# Recognizing a strand edge and a helical face on an Rrf2 regulator

This site on an Rrf2 family transcriptional regulator from the Patescibacteria group posed a mixed chemical problem. A strand offered backbone groups for hydrogen bonding, while nearby helices presented nonpolar side chains bordered by charges. Every structure and binding effect described here was computed rather than measured.

Target sequence: MIGLKRETDYAIQLLNFLAAKKKGFSSLKKFADISGISFWFLQKIARKLSLAGMITAGQGIKGGYKLKSAKNLNLLEVIKAMEGRVVFAPCLCEDAVDCAGKNRKCFTKAVSAKINKGMVKMLRGVNIYAA

Starting minibinder, 65 residues: GDYKISIKFSLDENGDLVISVYFENGEVEEYRLKIDDDDVDEEDIDEVFDEIEEEFKEYVKRLRR

The predicted pose of the binder on its target:
Amino acid sequence: MIGLKRETDYAIQLLNFLAAKKKGFSSLKKFADISGISFWFLQKIARKLSLAGMITAGQGIKGGYKLKSAKNLNLLEVIKAMEGRVVFAPCLCEDAVDCAGKNRKCFTKAVSAKINKGMVKMLRGVNIYAA
Amino acid sequence: GDYKISIKFSLDENGDLVISVYFENGEVEEYRLKIDDDDVDEEDIDEVFDEIEEEFKEYVKRLRR
Repeated sequence: MIGLKRETDYAIQLLNFLAAKKKGFSSLKKFADISGISFWFLQKIARKLSLAGMITAGQGIKGGYKLKSAKNLNLLEVIKAMEGRVVFAPCLCEDAVDCAGKNRKCFTKAVSAKINKGMVKMLRGVNIYAA
Repeated sequence: GDYKISIKFSLDENGDLVISVYFENGEVEEYRLKIDDDDVDEEDIDEVFDEIEEEFKEYVKRLRR
């Protein structure tokens, strides 16, 4: 199962806030006040986005964040940043550890490939910021 | 729940592909696609994902407000 979790929802809102500022760093505390989202929760989200290379932390006591690039600011990239991996089909959600051996009702390789292709194309088609 | 919008992939009793979209209001949209010779028509999949894409676009658009 794949989708928009609460963390991903807030990440989209934060990224839109950062993208609206043409230059310089934006205060996370200010966004917390505007959005009503917990500052603690936003710090967690910002850390994940920063580790994924989507935003840049400000130096020193100045603090804040800025969007690293507006390129590829789409839903696929945000989900990957927040969740670490993307699983598109139930029978493909585990690594080499298949489900229980006998009861596994896996999609064929052809069906799975088409599902994955369609899902990736769809998520890439959803831009989270309108310039 | 844990998801605002989510997608599940499954097989029905006939062995056909079911794509289920779950919305936070409890609504579920289902799309059924024929699996023939262990394969599925790519154009049918693309058409379903085009519709799902519009749902995600609408949701993200609401978040900007």

The binder paired its first strand with target Ile2 and Leu4, ran a loop past target Lys114, and laid its helix across target Met122 and Val126. Each variant was made from, and compared with, the best binder so far, called the incumbent.

## The binder's strands

With alanine in place of Ser6 and glutamine in place of Leu11, predicted affinity increased. Binder Ala6 only grazed target Met1, where serine had rested, while Gln11 kept leucine's contact with target Phe107 and also reached target Leu92. Either mutation could have been responsible, and both were carried forward.

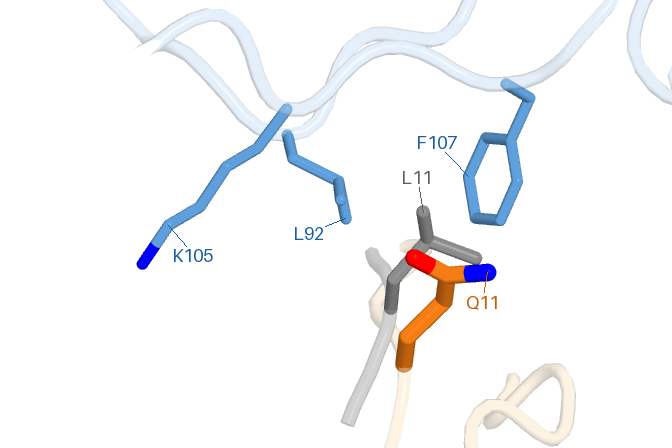
Glutamine (orange) in place of Leu11 (gray), with target Leu92, Lys105 and Phe107 in blue. In every panel, a dashed line is a polar contact in that particular model; the text follows the consensus of the predictions, so the two can differ.

Glutamate in place of Ala6 and arginine in place of Leu17 made predicted affinity much lower. The glutamate lay against target Met1, and the arginine retained target Phe107 but lost target Ile115. A charge probably suited this nonpolar patch poorly.

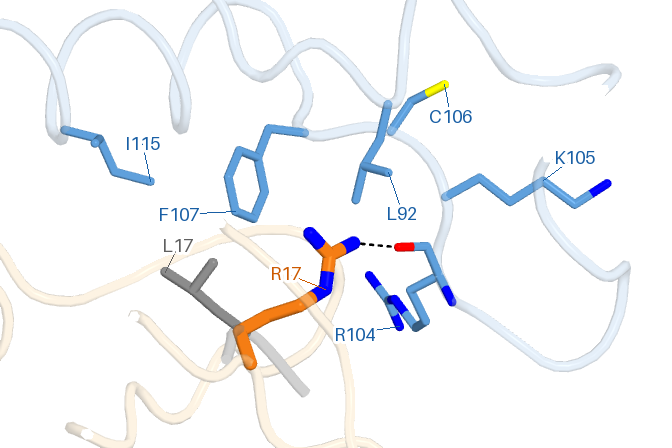
Arginine in place of Leu17, near target Phe107 and Ile115.

A variant with proline in place of Ile7 and leucine in place of Ile45 came out behind in the prediction. Leucine preserved the contact with target Lys114. Proline, which has no amide hydrogen, still touched target Met119 but lost the backbone hydrogen bond to target Ile2, the likelier cost.

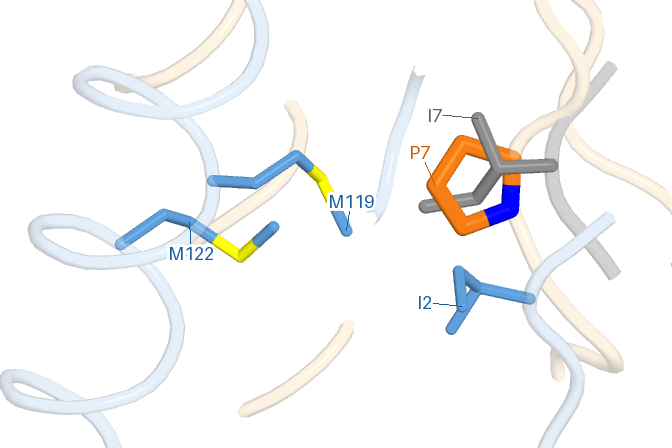
Proline in place of Ile7, near target Ile2 and Met119.

Tryptophan in place of Lys4, lysine in place of Ile5, leucine in place of Ser10 and isoleucine in place of Asp39 had a strongly negative predicted effect. Binder positions 2 and 4 lost their backbone bonds to target Arg6 and Leu4, suggesting frayed strand pairing. The salt bridge from position 39 to target Lys114 also disappeared.

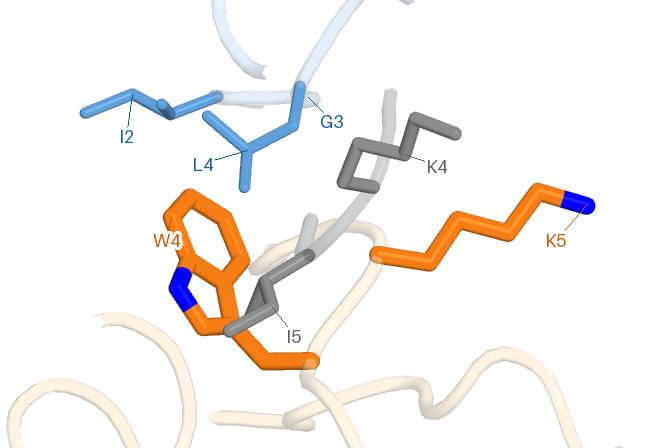
Tryptophan and lysine in place of Lys4 and Ile5, near target Leu4, with the old binder laid onto the new pose.

Predicted affinity decreased with tyrosine in place of Phe9 and leucine in place of Phe49. Tyrosine hydrogen-bonded to the backbone of target Phe88 and Ala89 but left target Ile2 and Met119, and leucine fell short of target Ile115. The new bonds apparently did not repay the lost packing.

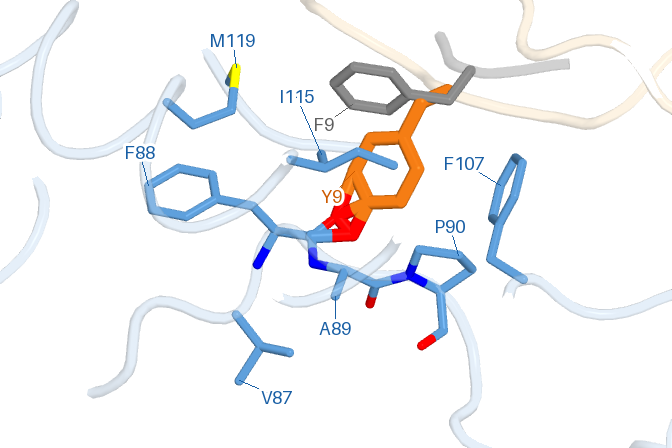
Tyrosine in place of Phe9, near target Phe88, Ala89 and Met119.

## The helix and the paired strand

Given valine in place of Ala6 and tyrosine in place of Arg64, the binder was predicted to bind more weakly. Valine met target Met1, which binder Tyr3 released. Tyr64 rested against target Asn16 and Ile128 without arginine's hydrogen bonds to the target backbone. With both ends of the binder disturbed, the cause stayed open.

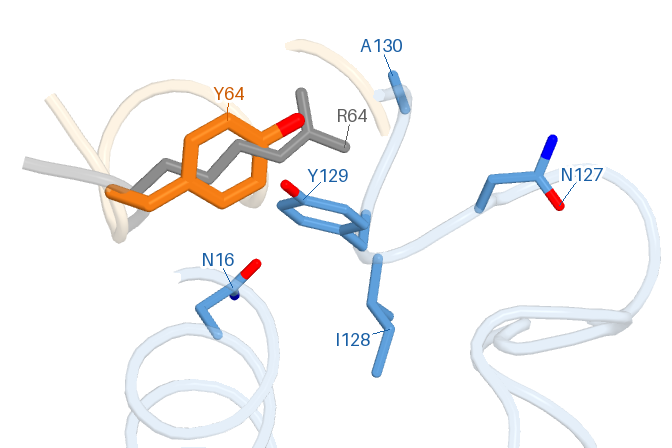
Tyrosine in place of Arg64, near target Asn16 and Ile128.

Proline in place of Phe9 with arginine in place of Ile52 came out far behind in the prediction. Proline reached target Leu92 but gave up target Ile2, Pro90 and Phe107, while arginine scarcely met target Met122, isoleucine's former partner. Lost packing and a distorted strand were plausible causes.

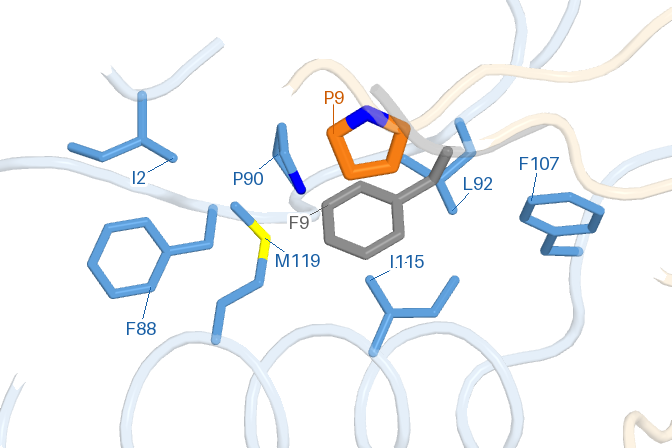
Proline in place of Phe9, near target Pro90, Phe107 and Ile115.

For serine in place of Ile5 and lysine in place of Leu63, the predicted effect was negative. Serine kept the backbone bond to target Leu4, and lysine turned a packing contact with target Asp9 into a salt bridge. That gain may have been outweighed elsewhere, as binder Phe9 parted from target Phe107.

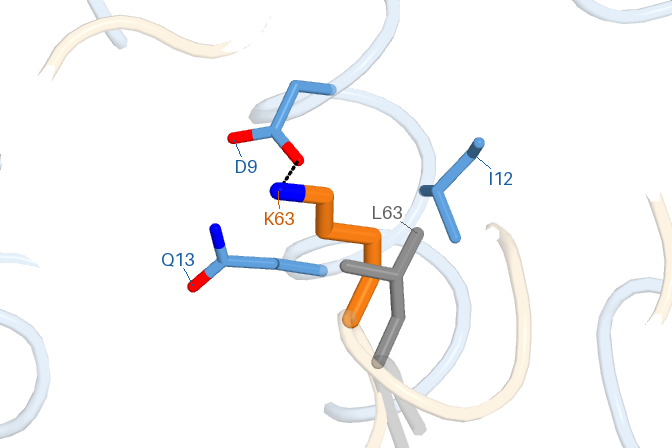
Lysine in place of Leu63, near target Asp9, Ile12 and Gln13.

Predicted affinity was far lower with arginine in place of both Asp2 and Phe56, methionine in place of Glu53 and leucine in place of Lys57. The complex could not be modelled reliably. In the incumbent, Asp2 had formed a salt bridge with target Arg6, and Phe56 had nestled among target Leu75, Met122 and Val126, so positive charge probably suited neither position.

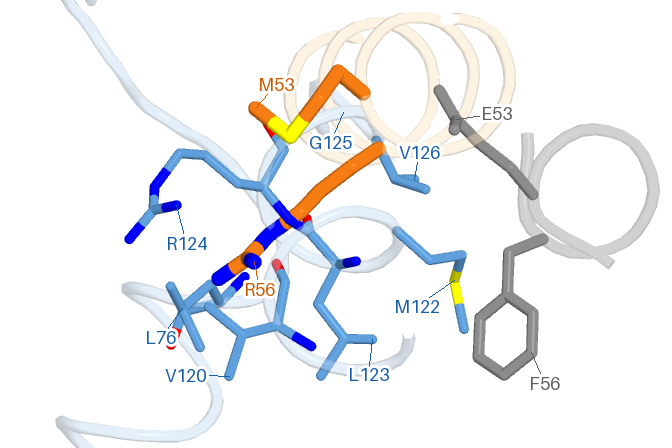
Arginine and methionine in place of Phe56 and Glu53, laid onto the earlier pose near target Met122 and Val126.

## The loops and neighbouring contacts

A variant carrying glutamine in place of Tyr3 and tryptophan in place of Val40 was predicted to bind more weakly. Tyrosine had covered the start of the target chain and bonded to its Met1 backbone, whereas glutamine found no lasting partner. Tryptophan reached target Ala110 but lost valine's backbone bond to target Lys114. Either loss could have mattered.

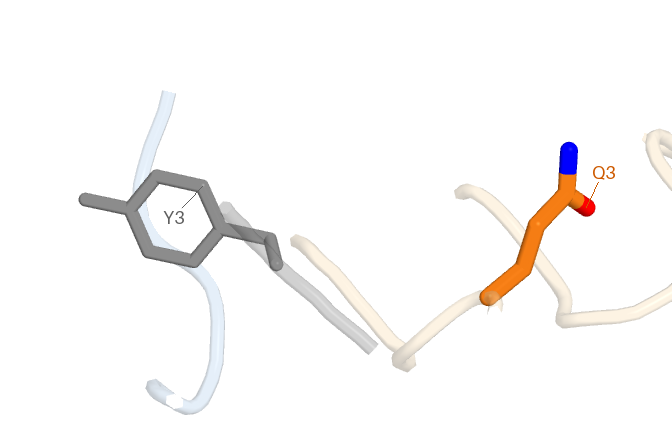
Glutamine in place of Tyr3, with the old binder laid onto the new pose.

Glutamate in place of Ser10, isoleucine in place of Asp39, leucine in place of Glu42 and threonine in place of Ile45 sharply decreased predicted affinity. Binder positions 39 and 42 lost their salt bridges to target Lys114 and Lys117, and threonine only skimmed the former. Poorer charge pairing may have contributed, although contacts with the target's first residues also loosened.

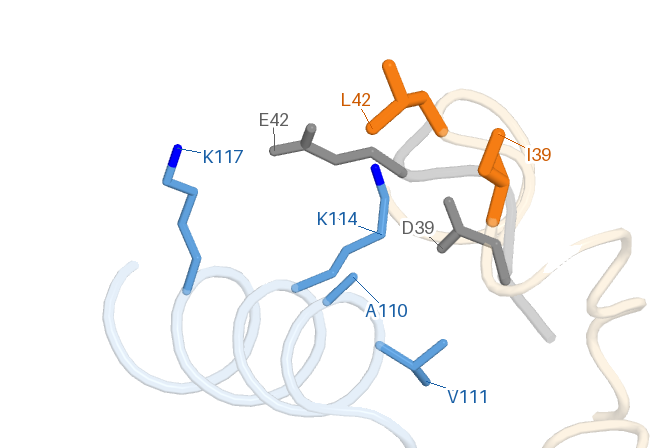
Leucine and isoleucine in place of Glu42 and Asp39, near target Lys114 and Lys117.

The predicted effect was strongly negative for tryptophan in place of Lys4, methionine in place of both Phe9 and Phe49, and asparagine in place of Glu53. Binder Met9 lost target Ile2, Pro90 and Phe107, and binder Met49 lost target Ile115. Flexible chains seemed poor substitutes for rings, even though tryptophan and asparagine added hydrogen bonds to the target backbone.

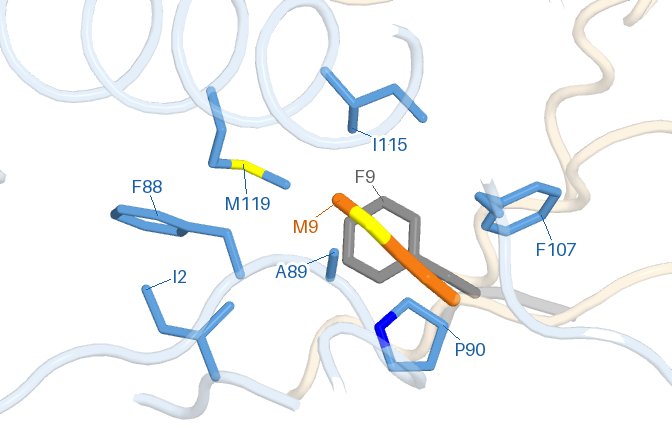
Methionine in place of Phe9, near target Pro90, Phe107 and Met119.

With serine in place of Asp39 and leucine in place of Glu53, predicted affinity was lower. Leucine kept glutamate's contacts and added target Val126, which binder Lys57 released. Serine could not sustain the salt bridge to target Lys114, again suggesting that this charge pair was useful.

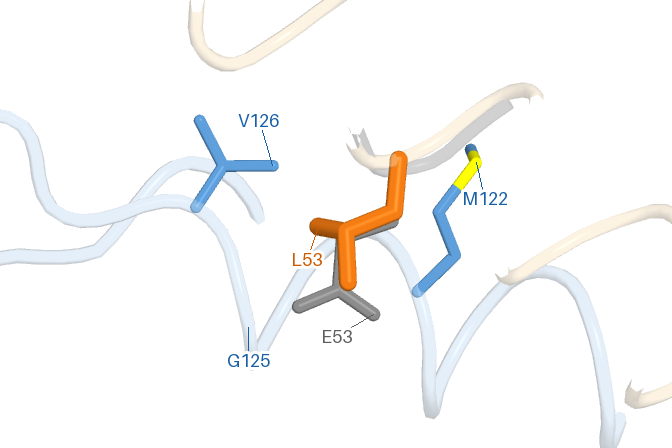
Leucine in place of Glu53, near target Met122, Gly125 and Val126.

## The polar rim and the nonpolar centre

Threonine in place of Lys4, leucine in place of Ile5, arginine in place of Glu53 and histidine in place of Tyr59 came out ahead in the prediction. Threonine removed a positive charge beside target Arg6 and added hydrogen bonds to target Asp9 and the backbone of target Leu4. Leucine preserved strand pairing, arginine reached target Val126, and histidine kept tyrosine's bond to target Asp9. Relief of repulsion was a plausible explanation, but no mutation was tested alone. All four passed into the new incumbent.

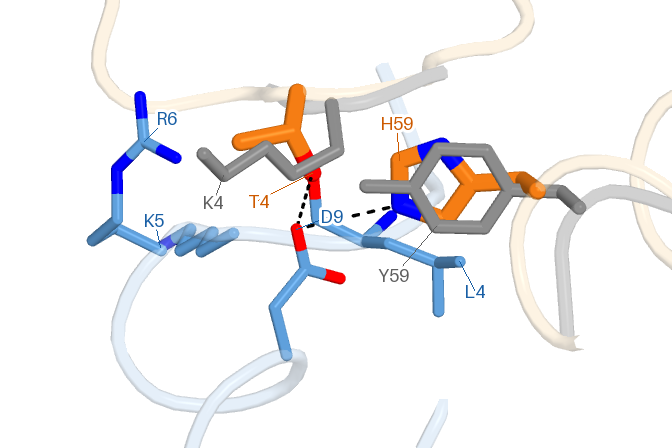
Threonine and histidine in place of Lys4 and Tyr59, near target Leu4, Arg6 and Asp9.

With glutamine in place of Ile7, aspartate in place of Lys8, threonine in place of Asp46 and histidine in place of Phe49, the binder was predicted to bind far more weakly. No dependable pose emerged. Binder Ile7 and Phe49 had both lain against target Met119, where polar groups were probably costly to bury.

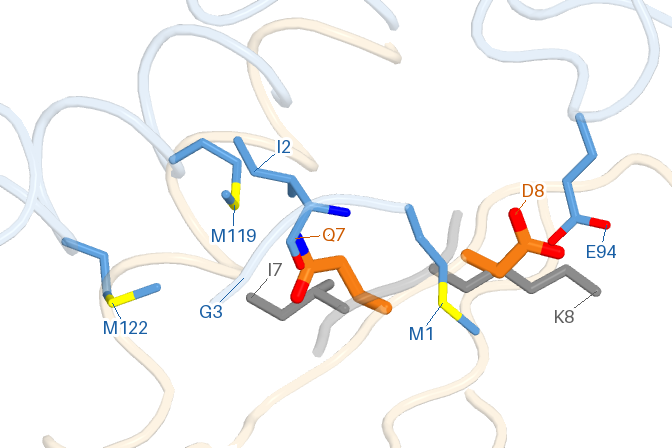
Aspartate and glutamine in place of Lys8 and Ile7, laid onto the earlier pose near target Met1, Ile2 and Met119.

Glutamate in place of both Asp38 and Arg64 left predicted affinity about the same, and the incumbent stood. Binder position 38 still held target Thr108 through its backbone. Position 64 lost its hydrogen bond to target Ile128, which therefore seemed dispensable.

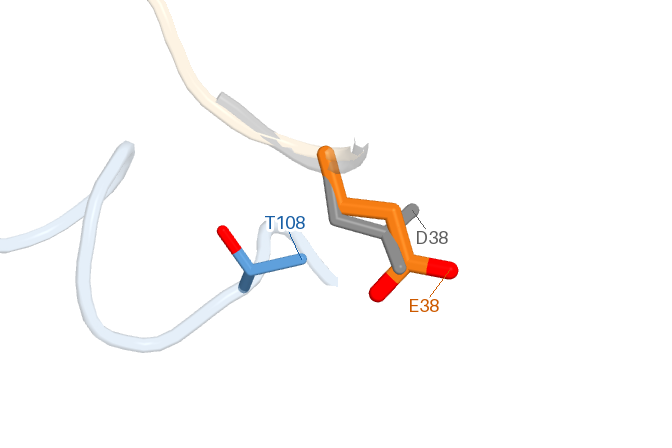
Glutamate in place of Asp38, beside target Thr108.

The predicted effect of methionine in place of Glu42 and tyrosine in place of Lys57 was roughly neutral, and neither was kept. Methionine lay along target Lys114 and Lys117, perhaps offsetting the lost salt bridge to the latter. Tyrosine merely brushed target Val126, on which lysine had rested.

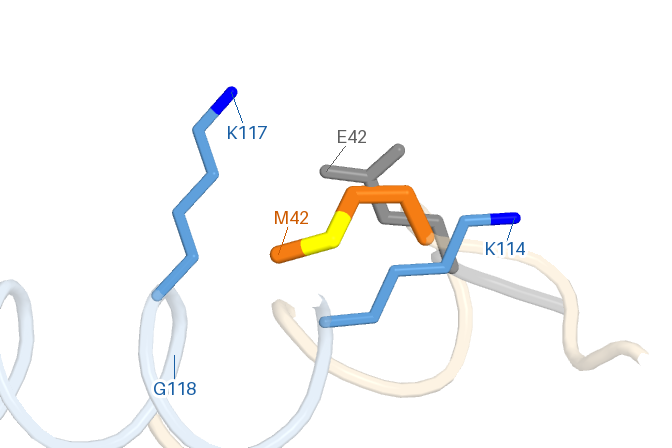
Methionine in place of Glu42, near target Lys114 and Lys117.

Predicted affinity decreased greatly with aspartate in place of Ile7 and arginine in place of Gln11. The binder could not be placed with confidence. Glutamine had touched target Phe107 and isoleucine target Met119, so burying a carboxylate against that methionine was a likely difficulty.

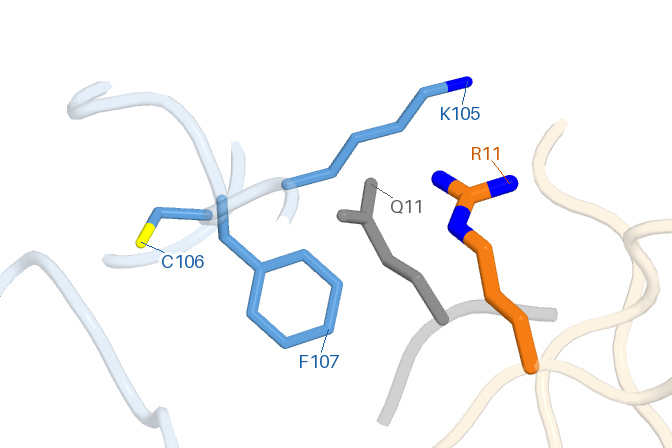
Arginine in place of Gln11, laid onto the earlier pose near target Lys105 and Phe107.

Tryptophan in place of Tyr3, aspartate in place of Thr4, lysine in place of Asp39 and leucine in place of Lys57 gave lower predicted affinity. Tryptophan shifted to target Leu4, Ile79 and Phe88, while aspartate lost threonine's bonds to target Leu4 and Asp9. Lysine forfeited the salt bridge to target Lys114. Repulsion between like charges may have acted at both binder positions 4 and 39.

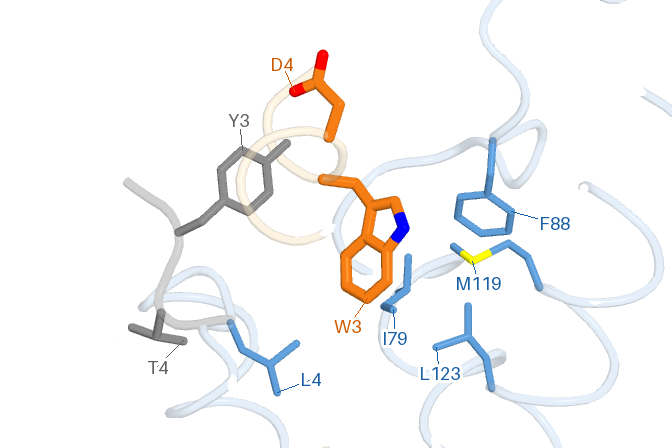
Tryptophan and aspartate in place of Tyr3 and Thr4, near target Leu4, Ile79 and Phe88, with the old binder laid onto the new pose.

## The interface as a whole

The best design overall carried Thr4, Leu5, Ala6, Gln11, Arg53 and His59. It was predicted to bind more tightly than the starting binder, through a confidently modelled interface.

Final sequence: GDYTLAIKFSQDENGDLVISVYFENGEVEEYRLKIDDDDVDEEDIDEVFDEIREEFKEHVKRLRR

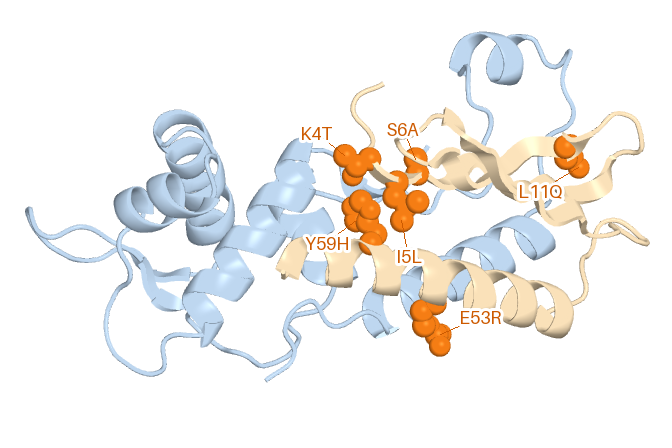
The final complex, with the target pale blue, the binder pale orange and side chains that differ from the start as orange spheres.

The predictions favored a binder that paired its backbone with target Ile2, Leu4 and Arg6, with tyrosine at position 3 and a small, neutral hydrogen-bonding side chain at position 4. They favored aliphatic residues at binder positions 7 and 17 and phenylalanine at 9, 49 and 56, covering target Phe107, Ile115, Met119 and Met122. At the rim, they preferred an acid at position 39 opposite target Lys114, while binder positions 38, 42, 57 and 64 tolerated some change.

Because mutations always came in groups, these preferences remained inferences. On that evidence, the things to avoid were proline in the paired strand, charged or polar groups in the nonpolar centre, and new hydrogen bonds bought at the expense of aromatic packing.